Student: What is the target, and where does the nanobody sit on it?

Tutor: It is an antibiotic biosynthesis monooxygenase from Gammaproteobacteria. The starting design lies mainly along one helix and also reaches the N-terminal tail. Every structure and binding outcome here is predicted, and none is measured.

Student: The target sequence is: MSQILKNLPVGSYAVIFPSISSGVDEEGHEKMLAELYGRVQEIEGFLGLESAPGSPFKLAVAYFDSLESINTWRQNSKHIAAKEKARSTWLEDWQIRICRIEDIYGK

The starting nanobody is: QVQLQESGGGLEQPGGSLRLSCATSGVTVRIEFRGWYRQAPGKQRELVATFWKSGIIVYADFVEGRFTISRDNAKNTVYLQMNGLRPEDTAVYYCHAHLAVGDSPLPTNYWGQGTQVTVSS

Backbone model:
């Protein structure tokens, strides 16, 4: 059940990852995503993740306390991304957008 | 709230075996995955293995088939069978549970207190 994170501070960072699935090798893709989700827990500044599951379009947002934490994640995920051949198999299109949160309101 | 209790650590010889246990109590229905991470002095915490609600299992590359993660849903317990232990496996091993984000303001990540594994050199 997807829900909204409640503990984000103003000034934290959002790493926004829209993607379009190719439909090929969905089992391998799920395993790679599971590895990435497990590895991101290694990052002290990781604050959480929200996602809207779907096919073919998927949207995930990972939250970090700083650009330094994002950079650490980028370096740690580099060897996983060395499987880029597999990423091009799973995704027709994708983008990463790194944003700083300037204000939070709602409920 | 979720509470995690590790056990099973200790001192072993190279090539020996240990079985770590992590009992989970509290509201467990929202757990997406549980797993084991380790941290040696002066190093970052690193993934060892995760067991997902879906059945997917992920191992770190350094495990090299030596460790097996398993679960007993009736006991809400996750295990790590560690065979072929090496001195570089020496670390504090932490149980971890990641919960789906809910309506609650409670954290989505829970960690145990850790259990020490020491492999003599």
């Amino acid at each position: 059940m997807s829900q909204i994170l409640k503990n984000l501070p103003v000034g934290s960072y959002a790493v926004i990852f829209p993607s379009i699935s190719s439909g090929v090798d969905e089992e391998g893709h799920e395993k790679m995503l599971a590895e990435l989700y497990g590895r991101v827990q290694e990052i002290e500044g990781f604050l959480g993740l929200e996602s809207a599951p779907g096919s073919p379009f998927k949207l995930a947002v990972a939250y970090f306390d700083s650009l330094e934490s994002i950079n650490t994640w980028r370096q740690n995920s580099k060897h996983i991304a060395a499987k880029e051949k597999a990423r091009s198999t799973w995704l027709e299109d994708w983008q990463i957008r790194i944003c700083r949160i300037e204000d939070i309101y709602g409920k | 709230q979720v509470q995690l209790q590790e056990s099973g650590g200790g001192l072993e010889q190279p090539g020996g075996s240990l079985r770590l246990s992590c009992a989970t109590s509290g509201v467990t229905v929202r757990i997406e995955f549980r797993g084991w991470y380790r941290q040696a002095p002066g190093k970052q915490r690193e993934l060892v293995a995760t067991f997902w609600k879906s059945g997917i299992i992920v191992y770190a590359d350094f495990v090299e088939g030596r460790f097996t993660i398993s679960r007993d849903n009736a006991k809400n317990t996750v295990y790590l069978q560690m065979n072929g232990l090496r001195p570089e496996d020496t670390a504090v091993y932490y149980c971890h549970a990641h919960l789906a984000v809910g309506d609650s303001p409670l954290p989505t990540n829970y960690w145990g207190q850790g259990t020490q594994v020491t492999v003599s050199s």

Which residues meet?

Tutor: Counting sequentially along each chain, without an antibody scheme, the binder's Trp52, Ile56 and Val58 in CDR2 cover the target helix from Glu30 to Tyr37. Its framework Tyr37 and Leu47 continue from target Gly38 to Glu42. In CDR3, His96 meets target Gln41, and Val101 meets target Gln3.

Student: Trial 1 is Thr108→Val in CDR3, where the threonine grazes target Leu5. What happens?

Tutor: The predicted effect is negative, and no reliable pose emerges. Valine swaps a hydroxyl for a methyl, but so faint a contact does not explain the loss.

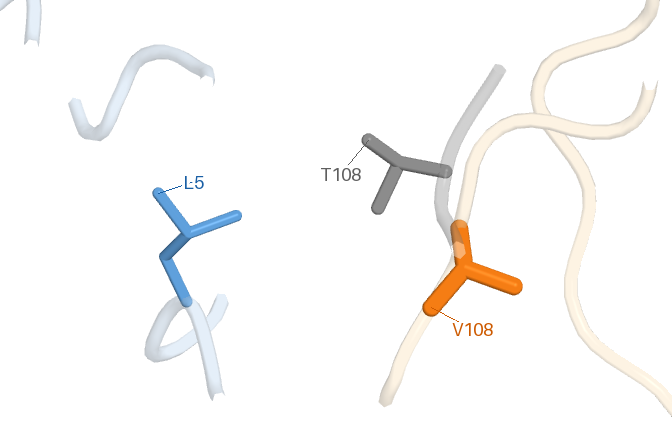
Thr108→Val near target Leu5, with the old side chain gray, the new one orange and target residues blue. Each close-up shows one of several predicted models, with close polar atoms joined by dashes; the text counts only contacts that most of the models share.

Student: Trial 2 is Glu32→Tyr + Thr108→Val. Glu32, in CDR1, has no consistent partner, and Thr108 brushes target Leu5.

Tutor: The pair is expected to hurt relative to the start, and the binder's placement is uncertain. The valine is unfavorable alone, so this says little about the tyrosine.

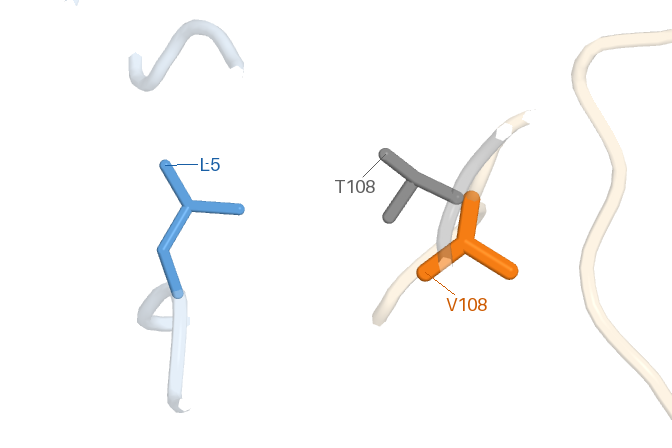
Thr108→Val overlaid on the earlier pose, beside target Leu5.

Student: Trial 3 is Phe33→Trp + Leu106→Thr. Phe33 in CDR1 skims target Tyr37, Gly38 and Gln41, while Leu106 in CDR3 makes no lasting contact.

Tutor: Predicted binding is greatly reduced, with no dependable pose. Tryptophan might crowd the helix, or threonine might alter the loop; the two cannot be separated.

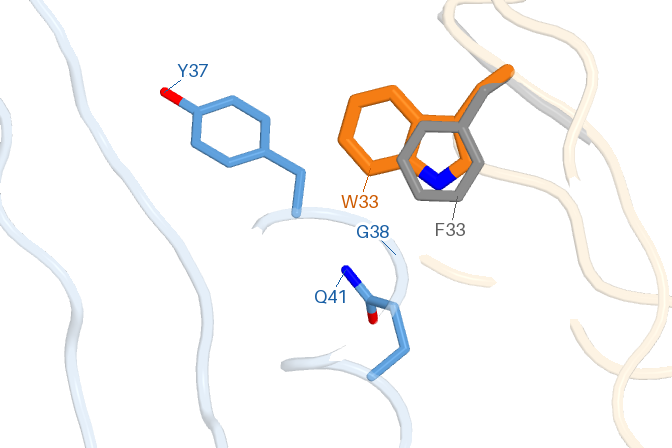
Phe33→Trp overlaid on the earlier pose, with target Tyr37, Gly38 and Gln41.

Student: Trial 4 takes Glu32→Tyr alone, replacing that glutamate with no regular partner.

Tutor: This is predicted to destabilize the complex severely, leaving the pose unresolved. Exchanging a charge for a large ring could disturb CDR1, though the contacts offer no explanation.

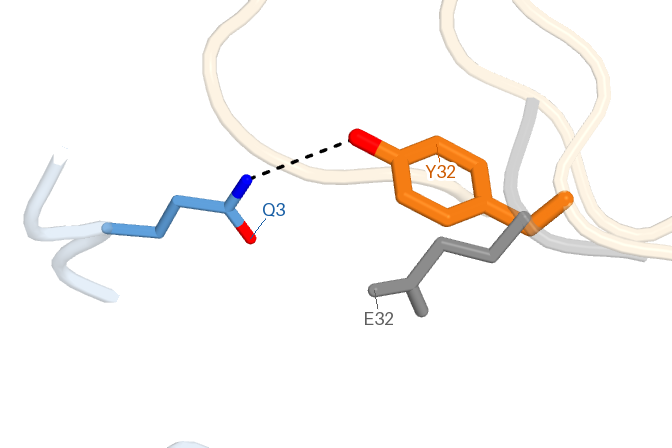
Glu32→Tyr, shown with target Gln3.

Student: What about trial 5, Trp52→Thr? The tryptophan rests on target Ala34 and Tyr37.

Tutor: Predicted binding is reduced, and the binder finds no clear position. A small polar side chain probably cannot cover the helix surface that the indole does.

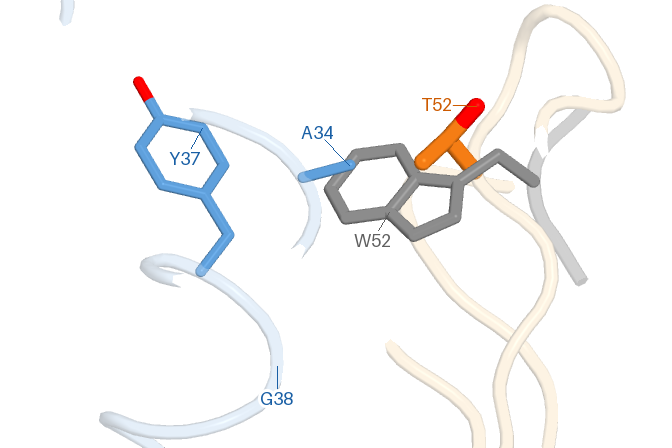
Trp52→Thr overlaid on the earlier pose, with target Ala34, Tyr37 and Gly38.

Student: Trial 6 is Val58→Thr, where the valine lies against target Ala34 and Glu35.

Tutor: The predicted effect is strongly negative, with no trustworthy pose. The shapes are similar, so the likely cost is putting a hydroxyl against the alanine's methyl, which cannot hydrogen-bond to it.

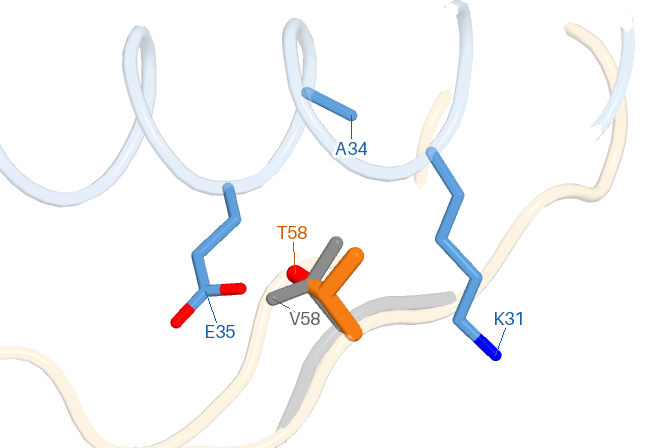
Val58→Thr overlaid on the earlier pose, with target Lys31, Ala34 and Glu35.

Student: Trial 7 is Trp52→Phe, putting a different aromatic where the indole meets target Ala34 and Tyr37.

Tutor: It is expected to hurt badly, and the pose is again uncertain. Aromatic character alone seems insufficient, and the indole's breadth may matter. Size does not explain why phenylalanine fares worse than threonine, however.

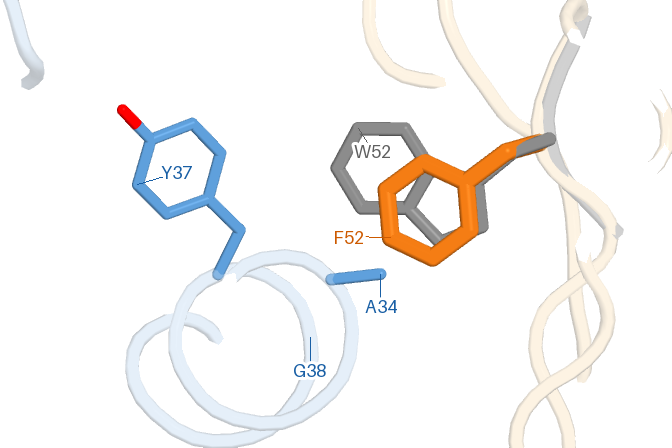
Trp52→Phe overlaid on the earlier pose, with target Ala34, Tyr37 and Gly38.

Student: In trial 8, Ile56→Lys replaces a residue nestled against target Glu30 and Lys31.

Tutor: Predicted binding falls sharply, and no convincing pose forms. Lysine might seem to suit the glutamate, but it also brings positive charge near target Lys31. Nonpolar packing on those side chains' carbon stems probably serves better.

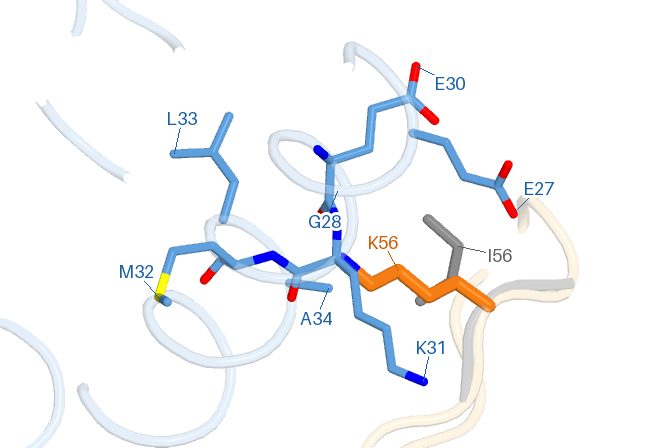
Ile56→Lys overlaid on the earlier pose, with target residues including Glu30, Lys31 and Ala34.

Student: Trial 9 is Pro107→Phe in CDR3. The proline has no persistent contact with the target.

Tutor: The predicted effect is strongly positive, and this becomes the current lead. The pose shifts, with Phe107 lying on target Pro53 and forming a backbone-to-backbone hydrogen bond with Ser51 in a target strand. Elsewhere, binder Glu32 gains target Pro53, binder Phe33 settles on target Tyr37, and binder Ser54 hydrogen-bonds to target Glu30. Proline has no backbone NH and restricts the chain, so replacing it may free CDR3 to pair with the strand while the ring adds packing.

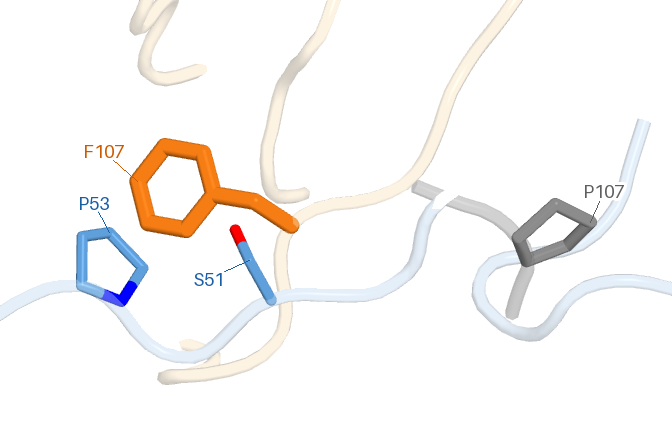
Pro107→Phe with target Ser51 and Pro53, the old binder overlaid on the new pose.

Student: With Phe107 carried forward, trial 10 is Ser104→Gln in CDR3. The serine just brushes target Gln3.

Tutor: Against the current lead, predicted binding is much reduced. Gln104 does lean on target Gln3, and binder Val101 gains target Met1, but binder Thr108 loses its packing on target Glu50. The longer side chain may favor the tail at the strand's expense.

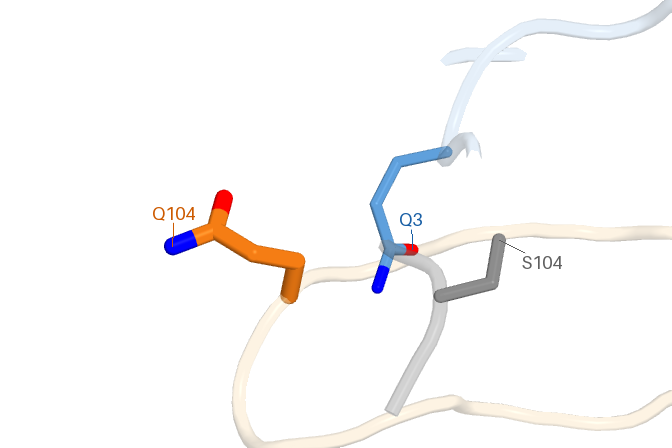
Ser104→Gln beside target Gln3, the old binder overlaid on the new pose.

Student: Trial 11 is Tyr110→Leu, at a CDR3 position in marginal contact with target Gln3.

Tutor: The change is predicted to destabilize the complex greatly, with no reliable placement. That light contact hardly accounts for it; perhaps the ring supports the loop's shape.

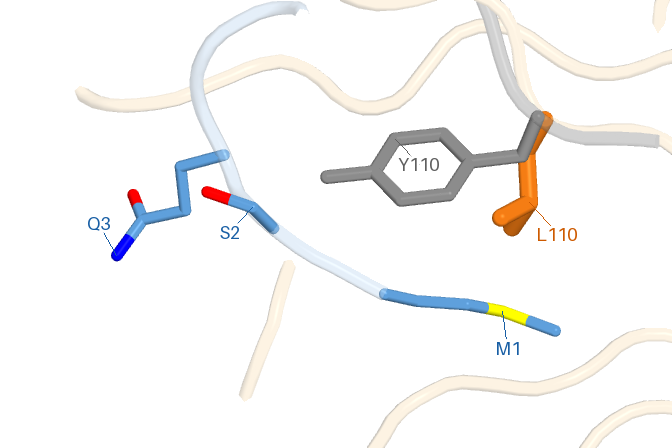
Tyr110→Leu overlaid on the earlier pose, with target Met1, Ser2 and Gln3.

Student: Trial 12 is Trp52→Ile + Leu106→His. In the current lead, Trp52 covers target Leu33, Ala34 and Tyr37, and Leu106 touches target Ile4.

Tutor: Together they are expected to hurt. His106 packs against target Ile4 and Glu50, and hydrogen-bonds to Glu50 and the Gln3 backbone. Binder His98 also gains target Glu50, and binder Thr108 bonds to the target's Leu49 backbone. But Ile52 reaches only target Glu30 and Ala34, and binder Ile56 loses Glu30. Poorer helix coverage may outweigh the new bonds, though neither change is isolated.

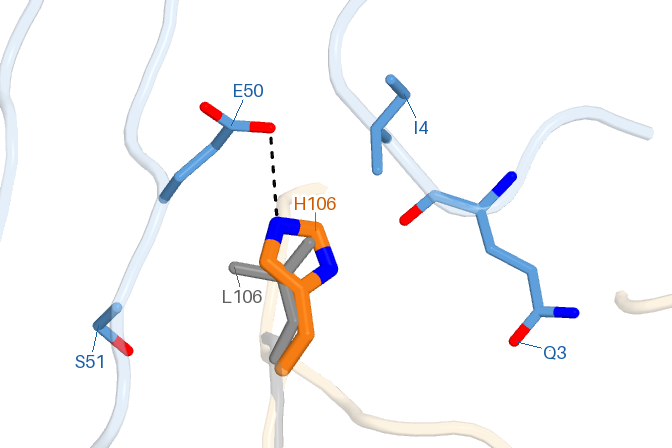
Leu106→His with target Gln3, Ile4, Glu50 and Ser51.

Student: Trial 13 is Thr28→Pro + Thr108→Val. Thr28 in CDR1 has no stable contact, while Thr108 now hydrogen-bonds to the target's Gln3 backbone and rests on its Glu50.

Tutor: Predicted binding is improved, and both changes join Phe107 in the current lead. Val108 fits against target Ile4, Leu5 and Glu50, while Pro28 still has no consistent partner. Binder Asn109 gains a backbone-to-backbone bond with target Leu49, binder His98 gains target Glu50, and binder Gln1 meets target Met1. The shifted pose may give valine a nonpolar patch it could not use in trial 1. Proline might also stiffen CDR1, so the credit stays with the pair.

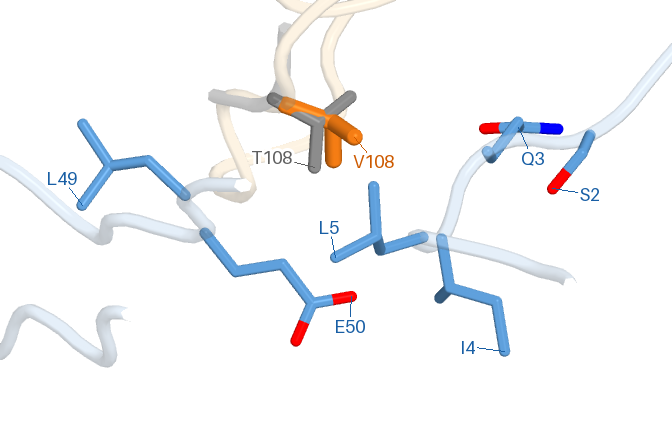
Thr108→Val with target residues including Ile4, Leu5 and Glu50.

Student: Trial 14 is Val58→Lys + His98→Tyr. Val58 sits on target Ala34. His98, in CDR3, lies across target Leu49 and Glu50 and hydrogen-bonds to Ser51.

Tutor: The predicted effect is heavily negative, and the pose becomes uncertain. Lysine puts charge at a position where threonine is already unfavorable, and tyrosine may be too long to keep the serine bond. Either or both could be responsible.

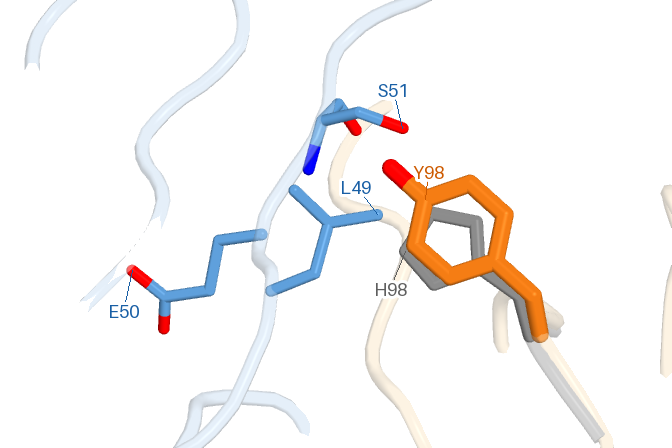
His98→Tyr overlaid on the earlier pose, with target Leu49, Glu50 and Ser51.

Student: Trial 15 is Asn109→Tyr in CDR3. The asparagine hydrogen-bonds to target Gln41, and both packs against target Leu49 and pairs with its backbone.

Tutor: This is expected to hurt considerably, with no well-defined pose. The compact amide links helix and strand, and a bulky ring probably cannot fit the same junction.

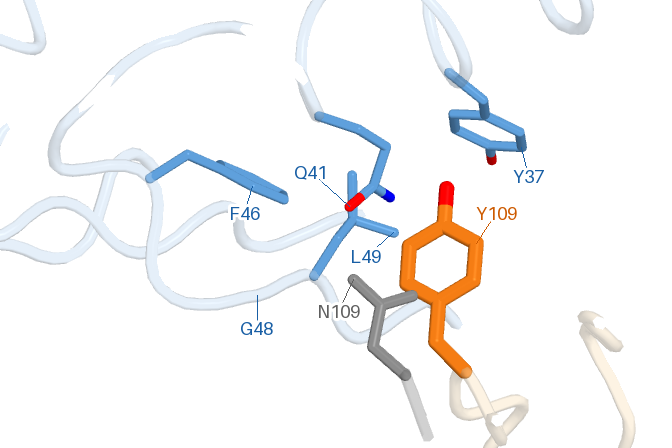
Asn109→Tyr with target residues including Tyr37, Gln41 and Leu49.

Student: How does trial 16, Phe33→Leu, fare? The phenylalanine now rests on target Tyr37.

Tutor: Predicted binding drops steeply, and the binder cannot be placed with confidence. Leucine is still hydrophobic, so the flat ring's fit against the tyrosine seems to matter.

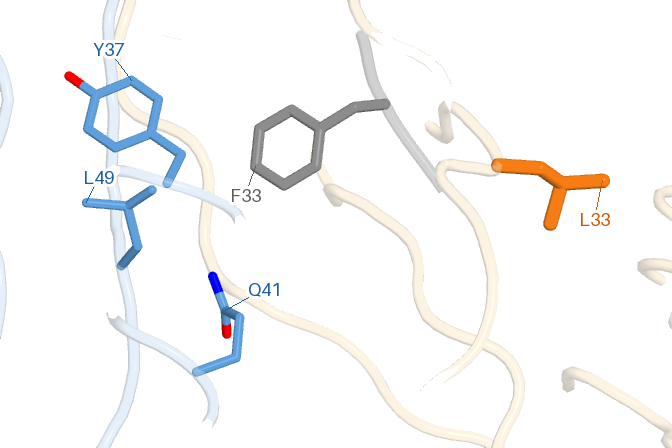
Phe33→Leu overlaid on the earlier pose, with target Tyr37, Gln41 and Leu49.

Student: Trial 17 is Leu106→Gln, where the leucine contacts target Ile4 and Glu50.

Tutor: It is predicted to destabilize the complex markedly. Gln106 only skims target Gln3 and Ile4. Binder Gln1 also loses target Met1, and binder Tyr37 loses target Glu42. A polar amide probably makes a poor partner for the isoleucine, loosening the fit more widely.

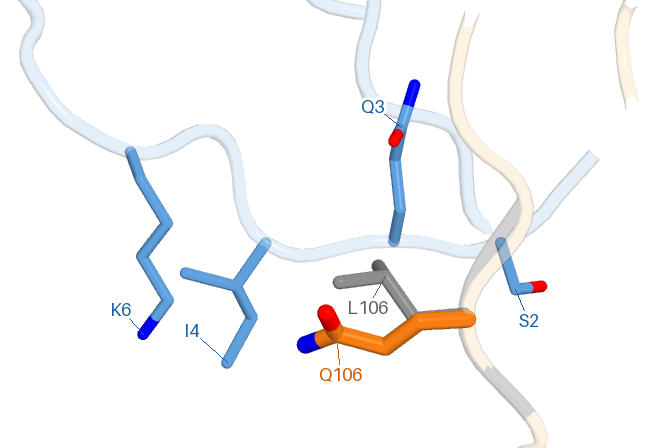
Leu106→Gln with target Ser2, Gln3, Ile4 and Lys6, the old binder overlaid on the new pose.

Student: Trial 18 is Ile56→Leu, at the position lying against target Glu30 and Lys31.

Tutor: Predicted binding is essentially unchanged, so the current lead keeps isoleucine. Leucine holds both contacts, although binder Val58 loses target Ala34. Taken with the lysine result, this suggests that nonpolar character matters more here than exact branching.

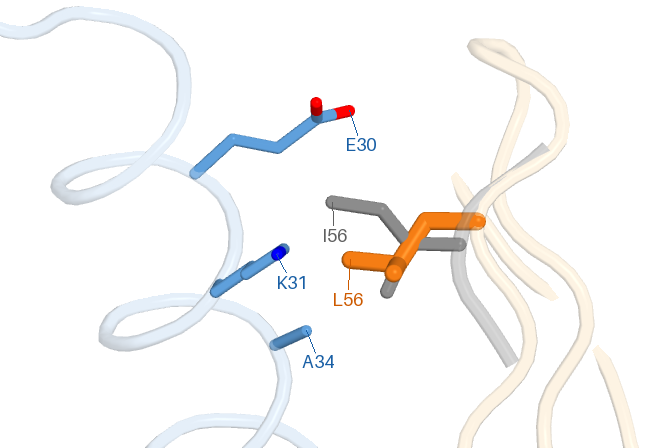
Ile56→Leu with target Glu30, Lys31 and Ala34.

Student: Which design is best overall?

Tutor: The one from trial 13, carrying Thr28→Pro + Pro107→Phe + Thr108→Val. Its predicted binding is greatly improved over the start, and its interface is modelled with confidence.

Its sequence is: QVQLQESGGGLEQPGGSLRLSCATSGVPVRIEFRGWYRQAPGKQRELVATFWKSGIIVYADFVEGRFTISRDNAKNTVYLQMNGLRPEDTAVYYCHAHLAVGDSPLFVNYWGQGTQVTVSS

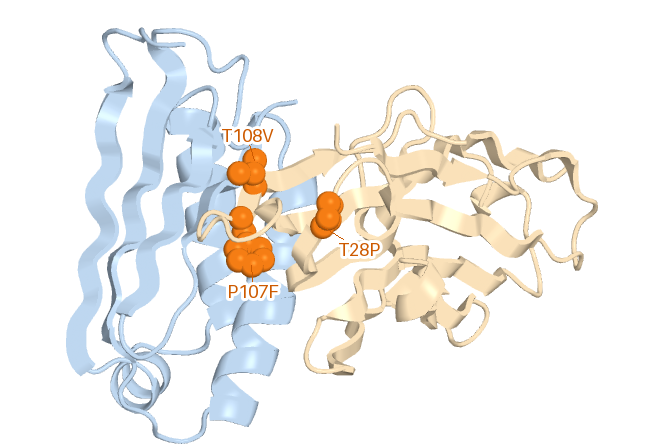
The whole final complex, with the target pale blue, the binder pale orange and side chains that differ from the start as orange spheres.

Student: So what does this target want from a binder?

Tutor: The predictions favor covering the helix while CDR3 engages the strand and tail. On the helix, they favor the binder's broad Trp52 and aromatic Phe33 against target Tyr37, nonpolar Val58 against target Ala34, and isoleucine or leucine at binder position 56. The binder's framework Tyr37 and Leu47 hold the stretch from target Gly38 to Glu42, though no trial varies them.

In CDR3, they favor Phe107 on target Pro53, with its backbone bonded to target Ser51, and a compact Asn109 bridging target Gln41 and Leu49. Binder His98 adds another bond to Ser51. Hydrophobic Leu106 and Val108 suit the target's Ile4 and Leu5 patch, though valine is favored only alongside Phe107 and Pro28.

They disfavor proline at binder position 107, smaller residues at 52, polar ones at 56 and 58, glutamine at 106 and a bulky ring at 109. They also favor keeping the binder's Glu32, Ser104 and Tyr110, where replacements are costly even though the original contacts look slight or absent.